User: A single tryptophan stands out at the binding site of this target, an AraC-like DNA-binding protein from Solirubrobacter, because so many arginines share the surface with it. What does a minibinder need there? These are the sequences I have.
Target: MPSSHRSSTVTARREIWHAATSYIELHLATSLNVDEVARAAITSRRQLQRVFAAEGETTVREYITVARMRRATSLVLESDDPLARIAPAVGYGHVSAFIKAFRLHHGTTPIELRRRHRDVAGAPRAVARDWVGARAGDGAGDDLRGAV
Starting minibinder: MEEVVSLEELEELIKVIEEEMKKIPEDLANIFRPWLKLGKRQYEKIKNGDDDDDEERRRRRRNRESRWLYNQLKEILNIVLAAIKRLQ

Model: That tryptophan is the target's W17. In the starting design the binder's Q42 hydrogen-bonds to it and rests against it. Nearby, the binder's K45 forms a salt bridge with the target's E55, E65 pairs with R14, and W68 covers H18 and T21. Further along, W35 lies against R70 and T73, while E75 pairs with R70 and R71. Every structure and every binding outcome we discuss is computed by a model; none is measured.

User: The first candidate carries three mutations: D51Q in the loop, plus R86Q and L87E near the end of helix 3. How does it do?

Model: It ranks lower than the start, which stays the incumbent. D51 loses its hydrogen bonds to the target's T11. R86 had bonded to the backbone of L77 and S79 and paired with D80, and L87 had rested against H117 and V120; their replacements hold no lasting contact. The whole pose shifts too. Losing charge at 86 and greasy surface at 87 may both hurt, but the trial can't separate them.

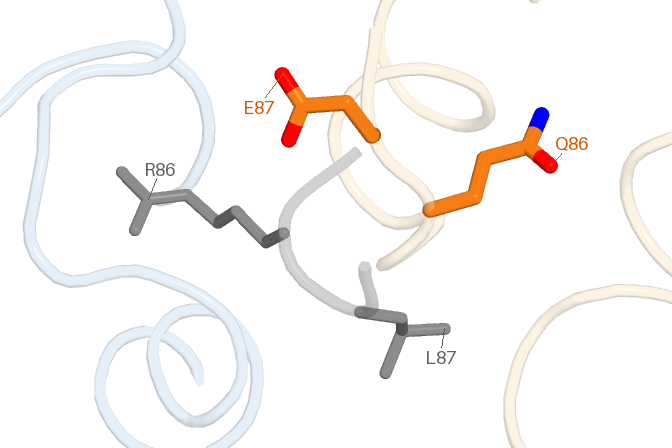
R86Q and L87E, with the old binder laid onto the new pose: old side chains gray, new ones orange, and no target residue (blue in these close-ups) near enough to be drawn. Throughout, dashed lines are the polar contacts of just the one model drawn; some don't hold up in repeat predictions, and the text doesn't count them.

User: What about I79G with A82Y, both in helix 3? One side chain vanishes and the other grows a ring.

Model: This candidate scores far below the incumbent, and the start is kept. I79 had touched the target's S74, and A82 had sat against L77 and E78. With both changed, the model finds no pose it can trust, so there are no new contacts to interpret. Glycine tends to loosen helices and tyrosine is much bulkier than alanine, so either could be responsible.

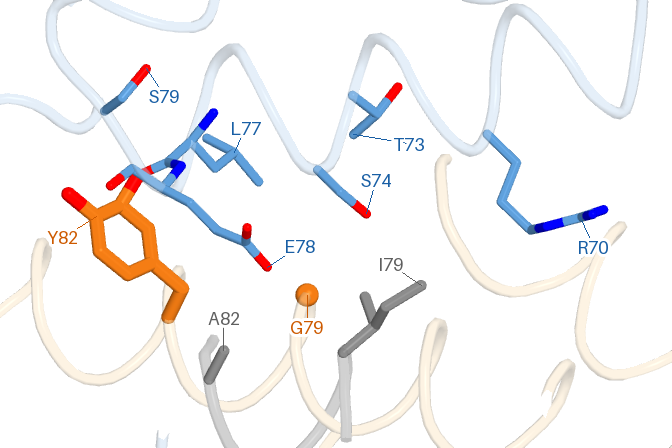
I79G and A82Y beside the target's R70, T73, S74, L77, E78 and S79.

User: Now K45E in helix 2, with R64K and W68S in helix 3.

Model: It is predicted to bind far worse, so the incumbent is unchanged. K45 had paired with the target's E55 while sitting close to R14, and W68 had covered H18 and T21; R64 had no lasting contact. Again no trustworthy pose emerges. An acid at 45 would probably repel E55, and serine offers little of tryptophan's surface, but the blame can't be divided.

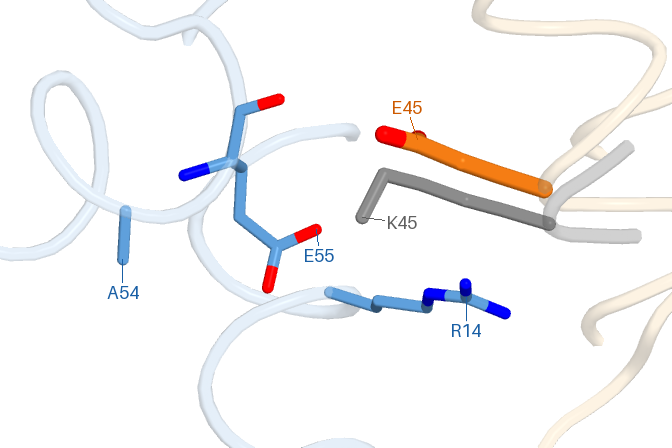
K45E beside the target's R14, A54 and E55.

User: A lone S66A, then, also in helix 3?

Model: It ranks about level with the incumbent, which stays. Neither S66 nor A66 has a lasting contact with the target, so swapping a small polar side chain for a small nonpolar one probably changes little at the interface.

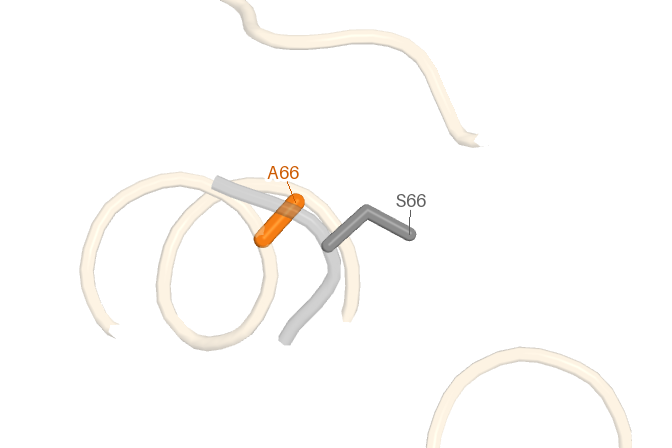
S66A, with no target residue close enough to be drawn.

User: And R41K in helix 2 with N78Q in helix 3? Both keep the general character of the side chain.

Model: No real change: the candidate scores about the same, and the incumbent is kept. K41 still rests against the target's E57 and still forms the salt bridge that R41 made. At 78, either residue only grazes E78. The preserved positive charge at 41 probably explains the even result.

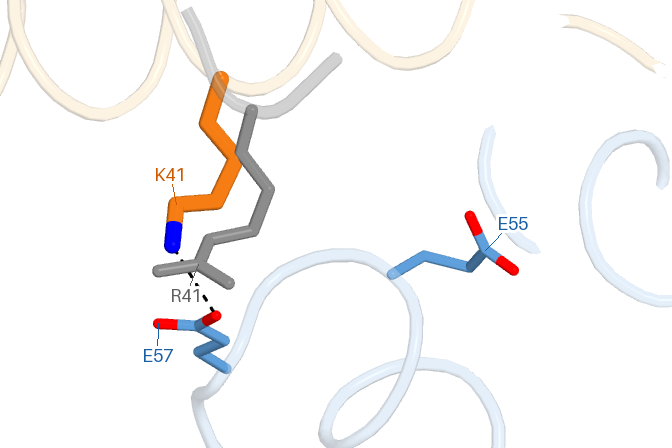
R41K beside the target's E55 and E57.

User: I31Y changes a single residue in helix 2, from a branched aliphatic side chain to a large aromatic one.

Model: That mutation is predicted to bind far more weakly, and it is dropped. I31 had sat against the target's H106. With Y31 the model has no reliable pose, so its contacts can't be read. As this is the only change, the drop belongs to it; the ring may simply be too large for the space.

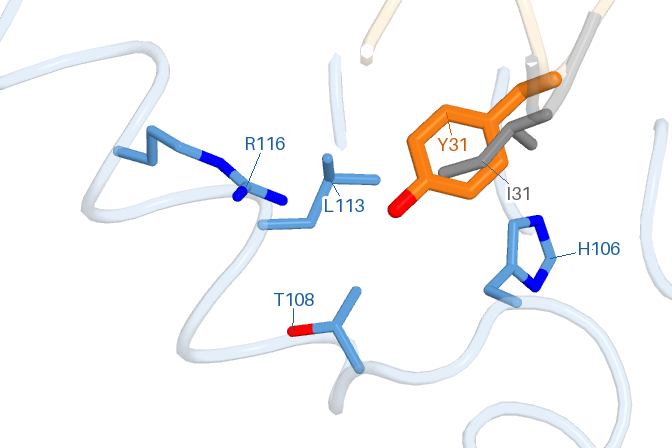
I31Y beside the target's H106, T108, L113 and R116.

User: Next, D50T in the loop together with N71K in helix 3.

Model: This one ranks higher and becomes the incumbent, so T50 and K71 carry forward. D50 had no lasting contact, whereas T50 rests against the target's V10 and hydrogen-bonds to T11. R61 of the binder also reaches T11. Position 71 touches nothing firmly before or after. The contacts point to T50, whose methyl group and hydroxyl can serve both neighbors, though N71K was never tested apart from it.

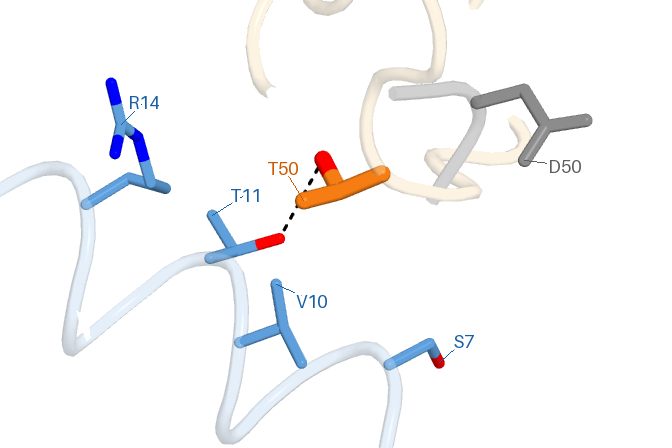
D50T beside the target's S7, V10, T11 and R14.

User: From that new incumbent, W35Q takes a large aromatic out of helix 2.

Model: It scores far below the incumbent, so W35 stays. W35 had covered the target's R70 and T73; Q35 meets V66 and R70 instead, in a shifted pose. The binder's F32 moves onto T73 and L38 onto W17 and G56, but E75 loses its salt bridge with R71 and R86 its bond to the backbone of S79. Glutamine likely offers too little nonpolar surface to replace the tryptophan.

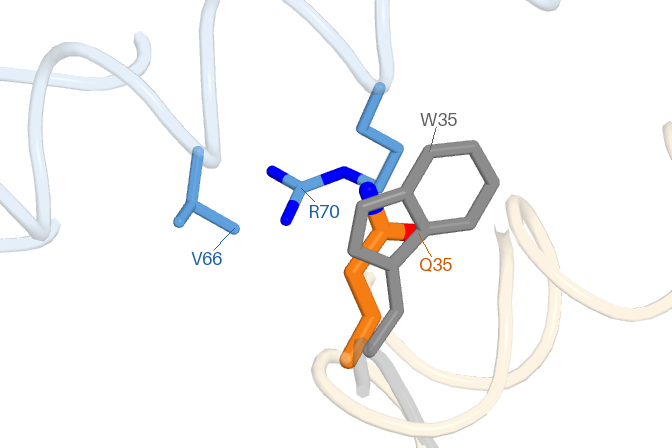
W35Q beside the target's V66 and R70, with the old binder laid onto the new pose.

User: How does I79M in helix 3 fare? It is still greasy, but longer and more flexible.

Model: It is predicted to bind worse, and the incumbent remains. M79 keeps I79's contacts with the target's R70 and S74, adds T73, and its backbone hydrogen-bonds to E78. K45 also gains a bond to the backbone of A54. Against that, E75 loses its salt bridge with R71. That lost charge pair may outweigh the added contacts.

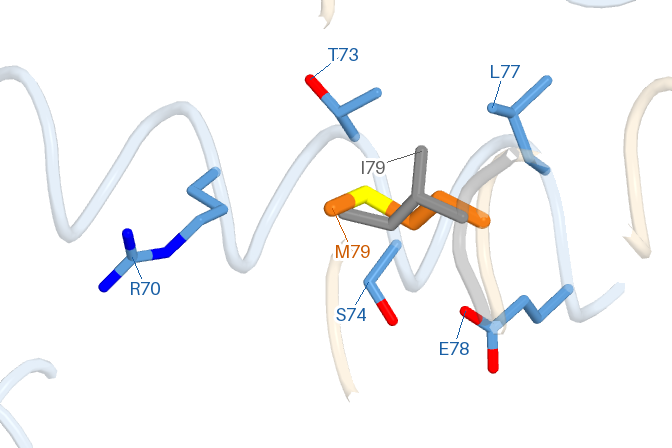
I79M beside the target's R70, T73, S74, L77 and E78.

User: R86K and Q88H sit at the end of the binder. The first keeps a positive charge.

Model: Even so, the candidate ranks far lower and is set aside. K86 still rests against the target's L77 and H117, but it loses R86's bonds to the backbone of L77 and S79, its salt bridge with D80 and its contact with R118. Position 88 has no lasting contact either way. Arginine can form more hydrogen bonds than lysine, which may be why charge alone isn't enough, although the two mutations came together.

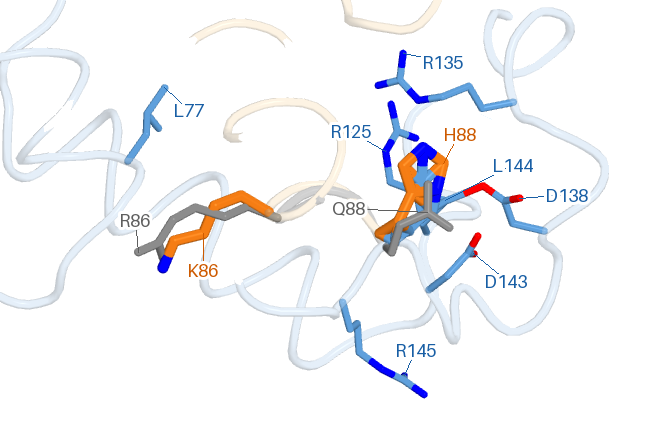
R86K and Q88H, with the old binder laid onto the new pose, beside the target's L77, R125, R135, D138, D143, L144 and R145.

User: W68F, alone in helix 3, trades one aromatic for a smaller one.

Model: It scores above the incumbent and replaces it, so F68 joins T50 and K71. W68 had touched the target's W17, H18 and T21 and hydrogen-bonded to T21. F68 gives up W17 and that bond but covers H18, T21, S22 and E25. The binder's L38 now meets W17 and Y63, and R41 bonds to the backbone of A54, while E65 loses H18 and Q72 loses its bond to R70. A smaller ring may suit this spot better while staying aromatic.

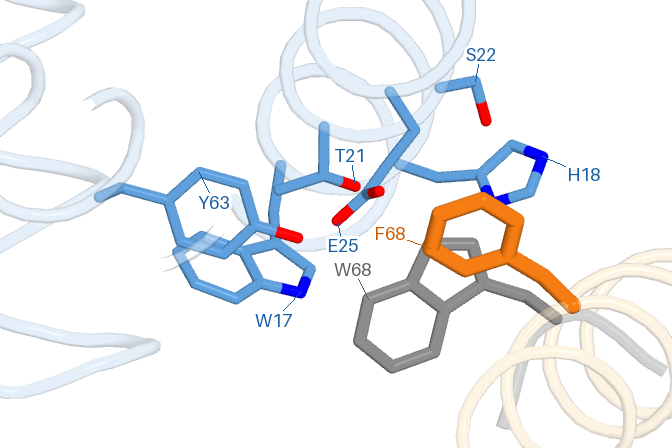
W68F beside the target's W17, H18, T21, S22, E25 and Y63.

User: Then three at once: I31N in helix 2, with R86Y and L87I in helix 3.

Model: The result is a lower rank, and the incumbent stands. N31 still touches the target's H106 and gains a bond to its backbone. Y86, however, keeps only a contact with R118, losing R86's bonds to the backbone of L77 and S79 and its salt bridge with D80. I87 no longer holds H117. The loss of charge at 86 is a plausible cause, but not an isolated one.

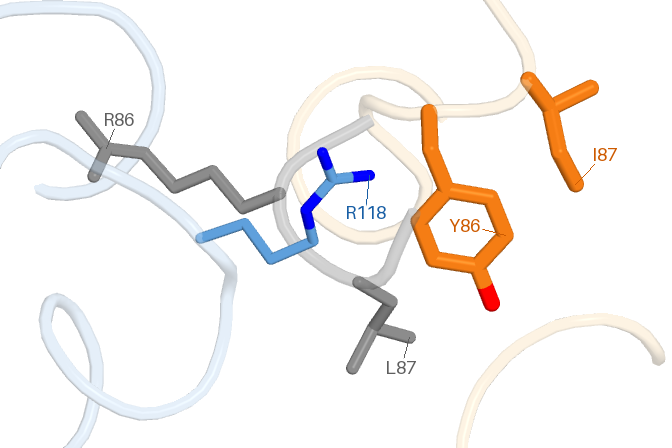
R86Y and L87I beside the target's R118, with the old binder laid onto the new pose.

User: D27N and L38M in helix 2, with D53K in the loop?

Model: This candidate is predicted to bind more tightly and becomes the incumbent, so N27, M38 and K53 carry forward. The contacts don't explain why. N27 gives up D27's salt bridge with the target's R116 and merely brushes it. M38 keeps W17 and G56 but leaves Y63, and K53 touches nothing firmly. T50 gains contact with T11, yet R41 loses its bonds to the backbone of A54 and E55. No single mutation can take the credit.

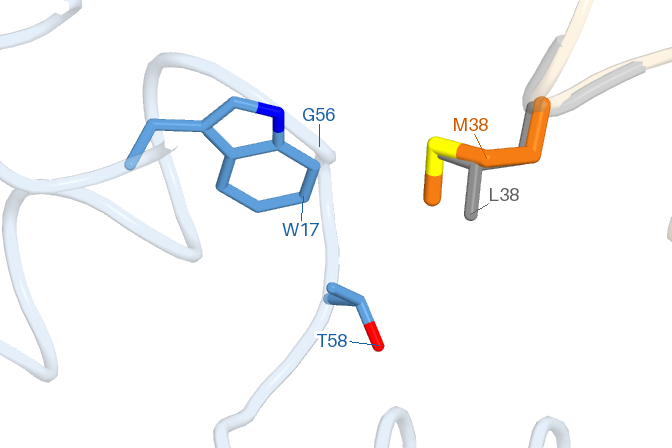
L38M beside the target's W17, G56 and T58, with the old binder laid onto the new pose.

User: What of R57F and E75Q, both in helix 3? The second removes a negative charge.

Model: It ranks far below the incumbent, which is kept. E75 had formed salt bridges with the target's R70 and R71; Q75 retains only a hydrogen bond to R70. R61 also loses its salt bridge with E15. Position 57 has no lasting contact before or after. Facing two arginines, a neutral side chain is probably a poor substitute for an acid, though R57F may contribute.

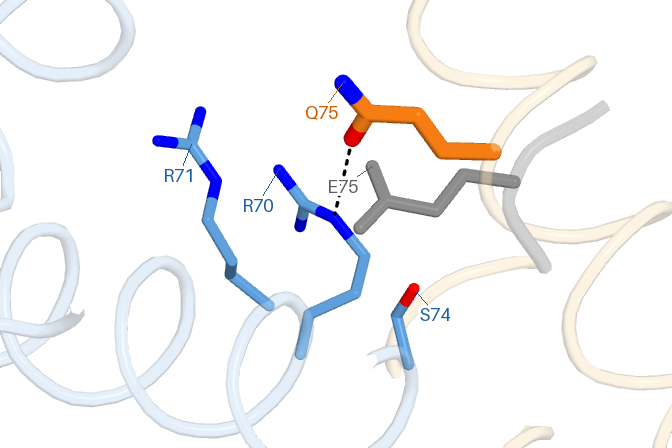
E75Q beside the target's R70, R71 and S74.

User: K45Y in helix 2, with R64Q and L87P in helix 3.

Model: It is predicted to bind far worse, and none of the three is kept. Y45 looks busy: it still rests against the target's R14 and E55, and hydrogen-bonds to both, to R14 through its backbone. But the salt bridge with E55 is gone. Q64 loses R64's salt bridge with E15 and its bond to H18, and P87 loses H117. The pose shifts, and Q42 lets go of W17. Removing two positive charges that faced acids may be costly, but the shares are unknown.

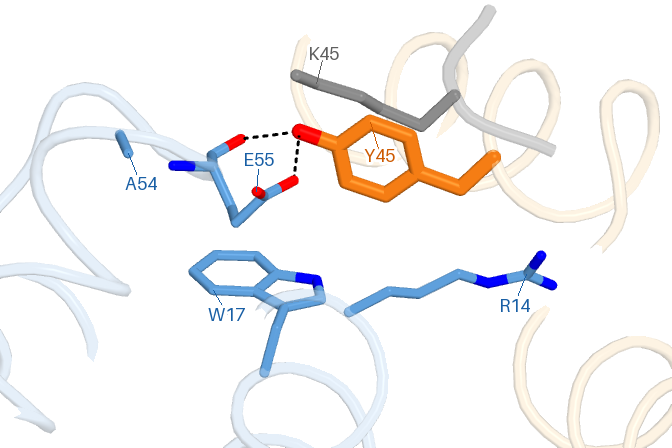
K45Y beside the target's R14, W17, A54 and E55.

User: And L81V, K85Y and R86Y, a cluster in helix 3?

Model: They score below the incumbent, so it stays. New contacts do appear: V81 meets the target's W131, Y85 lightly grazes several residues, and Y86 touches L113, R116 and H117 and hydrogen-bonds to R116. Yet the bond from R86 to the backbone of L77 disappears, L87 leaves H117, and the pose shifts. The new contacts evidently don't compensate in the prediction, and nothing here shows which mutation matters most.

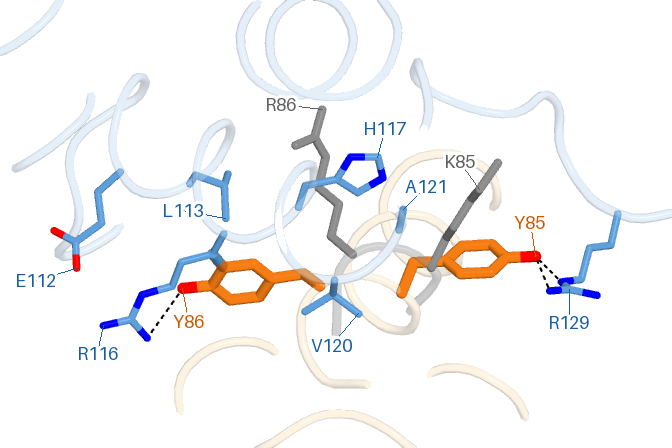
K85Y and R86Y beside the target's E112, L113, R116, H117, V120, A121 and R129.

User: V16L is a modest change in helix 1.

Model: It ranks about even with the incumbent, which is retained. Neither V16 nor L16 has a lasting contact with the target. Elsewhere, D51 gains a bond to the backbone of S8 and L87 loses its contact with H117. Both side chains are nonpolar and away from the main contacts, which probably explains the small effect.

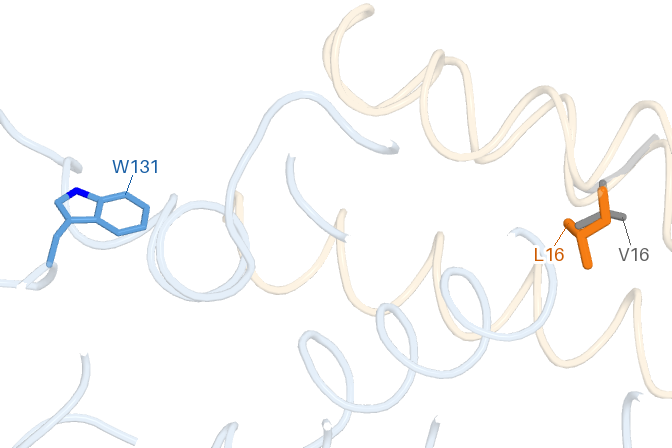
V16L beside the target's W131.

User: R41V in helix 2 with L87E in helix 3?

Model: This pair is predicted to bind far more weakly, and the incumbent holds. V41 still rests against the target's G56 and E57, but the salt bridge with E57 is lost. E87 no longer touches H117. M38 swaps W17 and G56 for Y63, and Q42 loses its bond to R14. Since valine can't carry a charge, the missing salt bridge is a likely factor, with L87E as a possible partner.

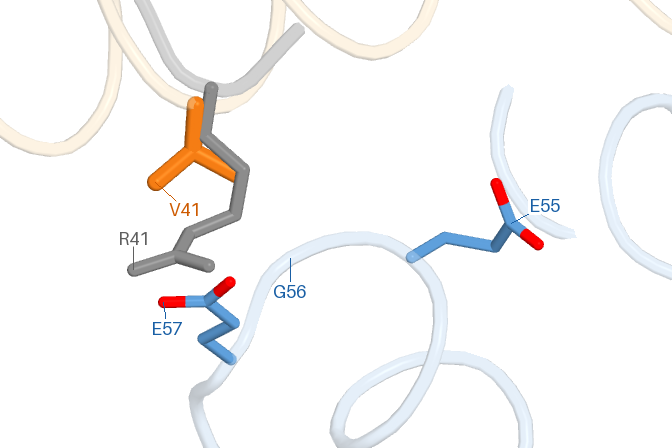
R41V beside the target's E55, G56 and E57.

User: So which design stands best overall?

Model: The incumbent from the D27N, L38M and D53K candidate, which also carries D50T, N71K and W68F. It ranks far higher than the start, and its predicted interface is confident. In it, K71 rests against the target's L144.
Best design: MEEVVSLEELEELIKVIEEEMKKIPENLANIFRPWLKMGKRQYEKIKNGTDDKDEERRRRRRNRESRFLYKQLKEILNIVLAAIKRLQ

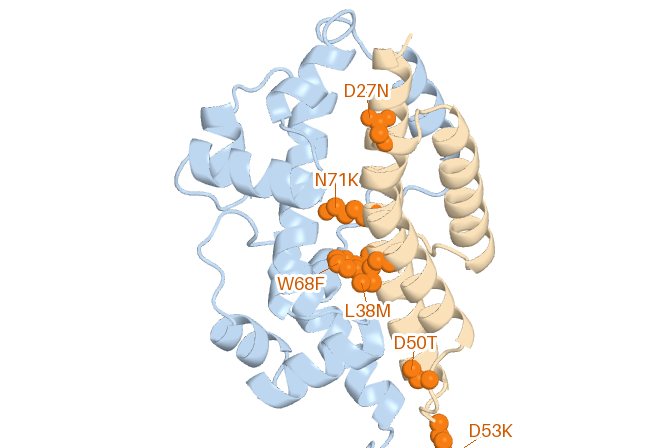
The whole complex, target pale blue and binder pale orange, with the side chains that differ from the start as orange spheres.

User: What does this target want from a binder, then?

Model: The predictions favor matching charge to charge and keeping nonpolar side chains where they fit. Two positions are clearest because they were changed alone: 35 wants tryptophan over the target's R70 and T73, not glutamine, and 68 does better with phenylalanine than tryptophan against H18, T21, S22 and E25.

Keep isoleucine at 31, by H106; tyrosine alone is predicted to be very costly. Keep it at 79 too, by S74, where even methionine ranks lower.

For charge, the predictions favor an acid at 75 for R70 and R71, and a basic residue at 45 for E55. At 41, facing E57, lysine does about as well as arginine, but valine came with a large drop. At 86, arginine looks best: lysine, glutamine and tyrosine all appeared in lower-ranked candidates. These positions were always changed alongside others, so the lessons are likely rather than settled.

In the loop, threonine at 50 suits V10 and T11, though it arrived with N71K. The weight of L87 is uncertain: its replacements always had company, and its contact with H117 could vanish with no real change in rank. Above all, avoid counting contacts alone, since several candidates gained some and still ranked lower.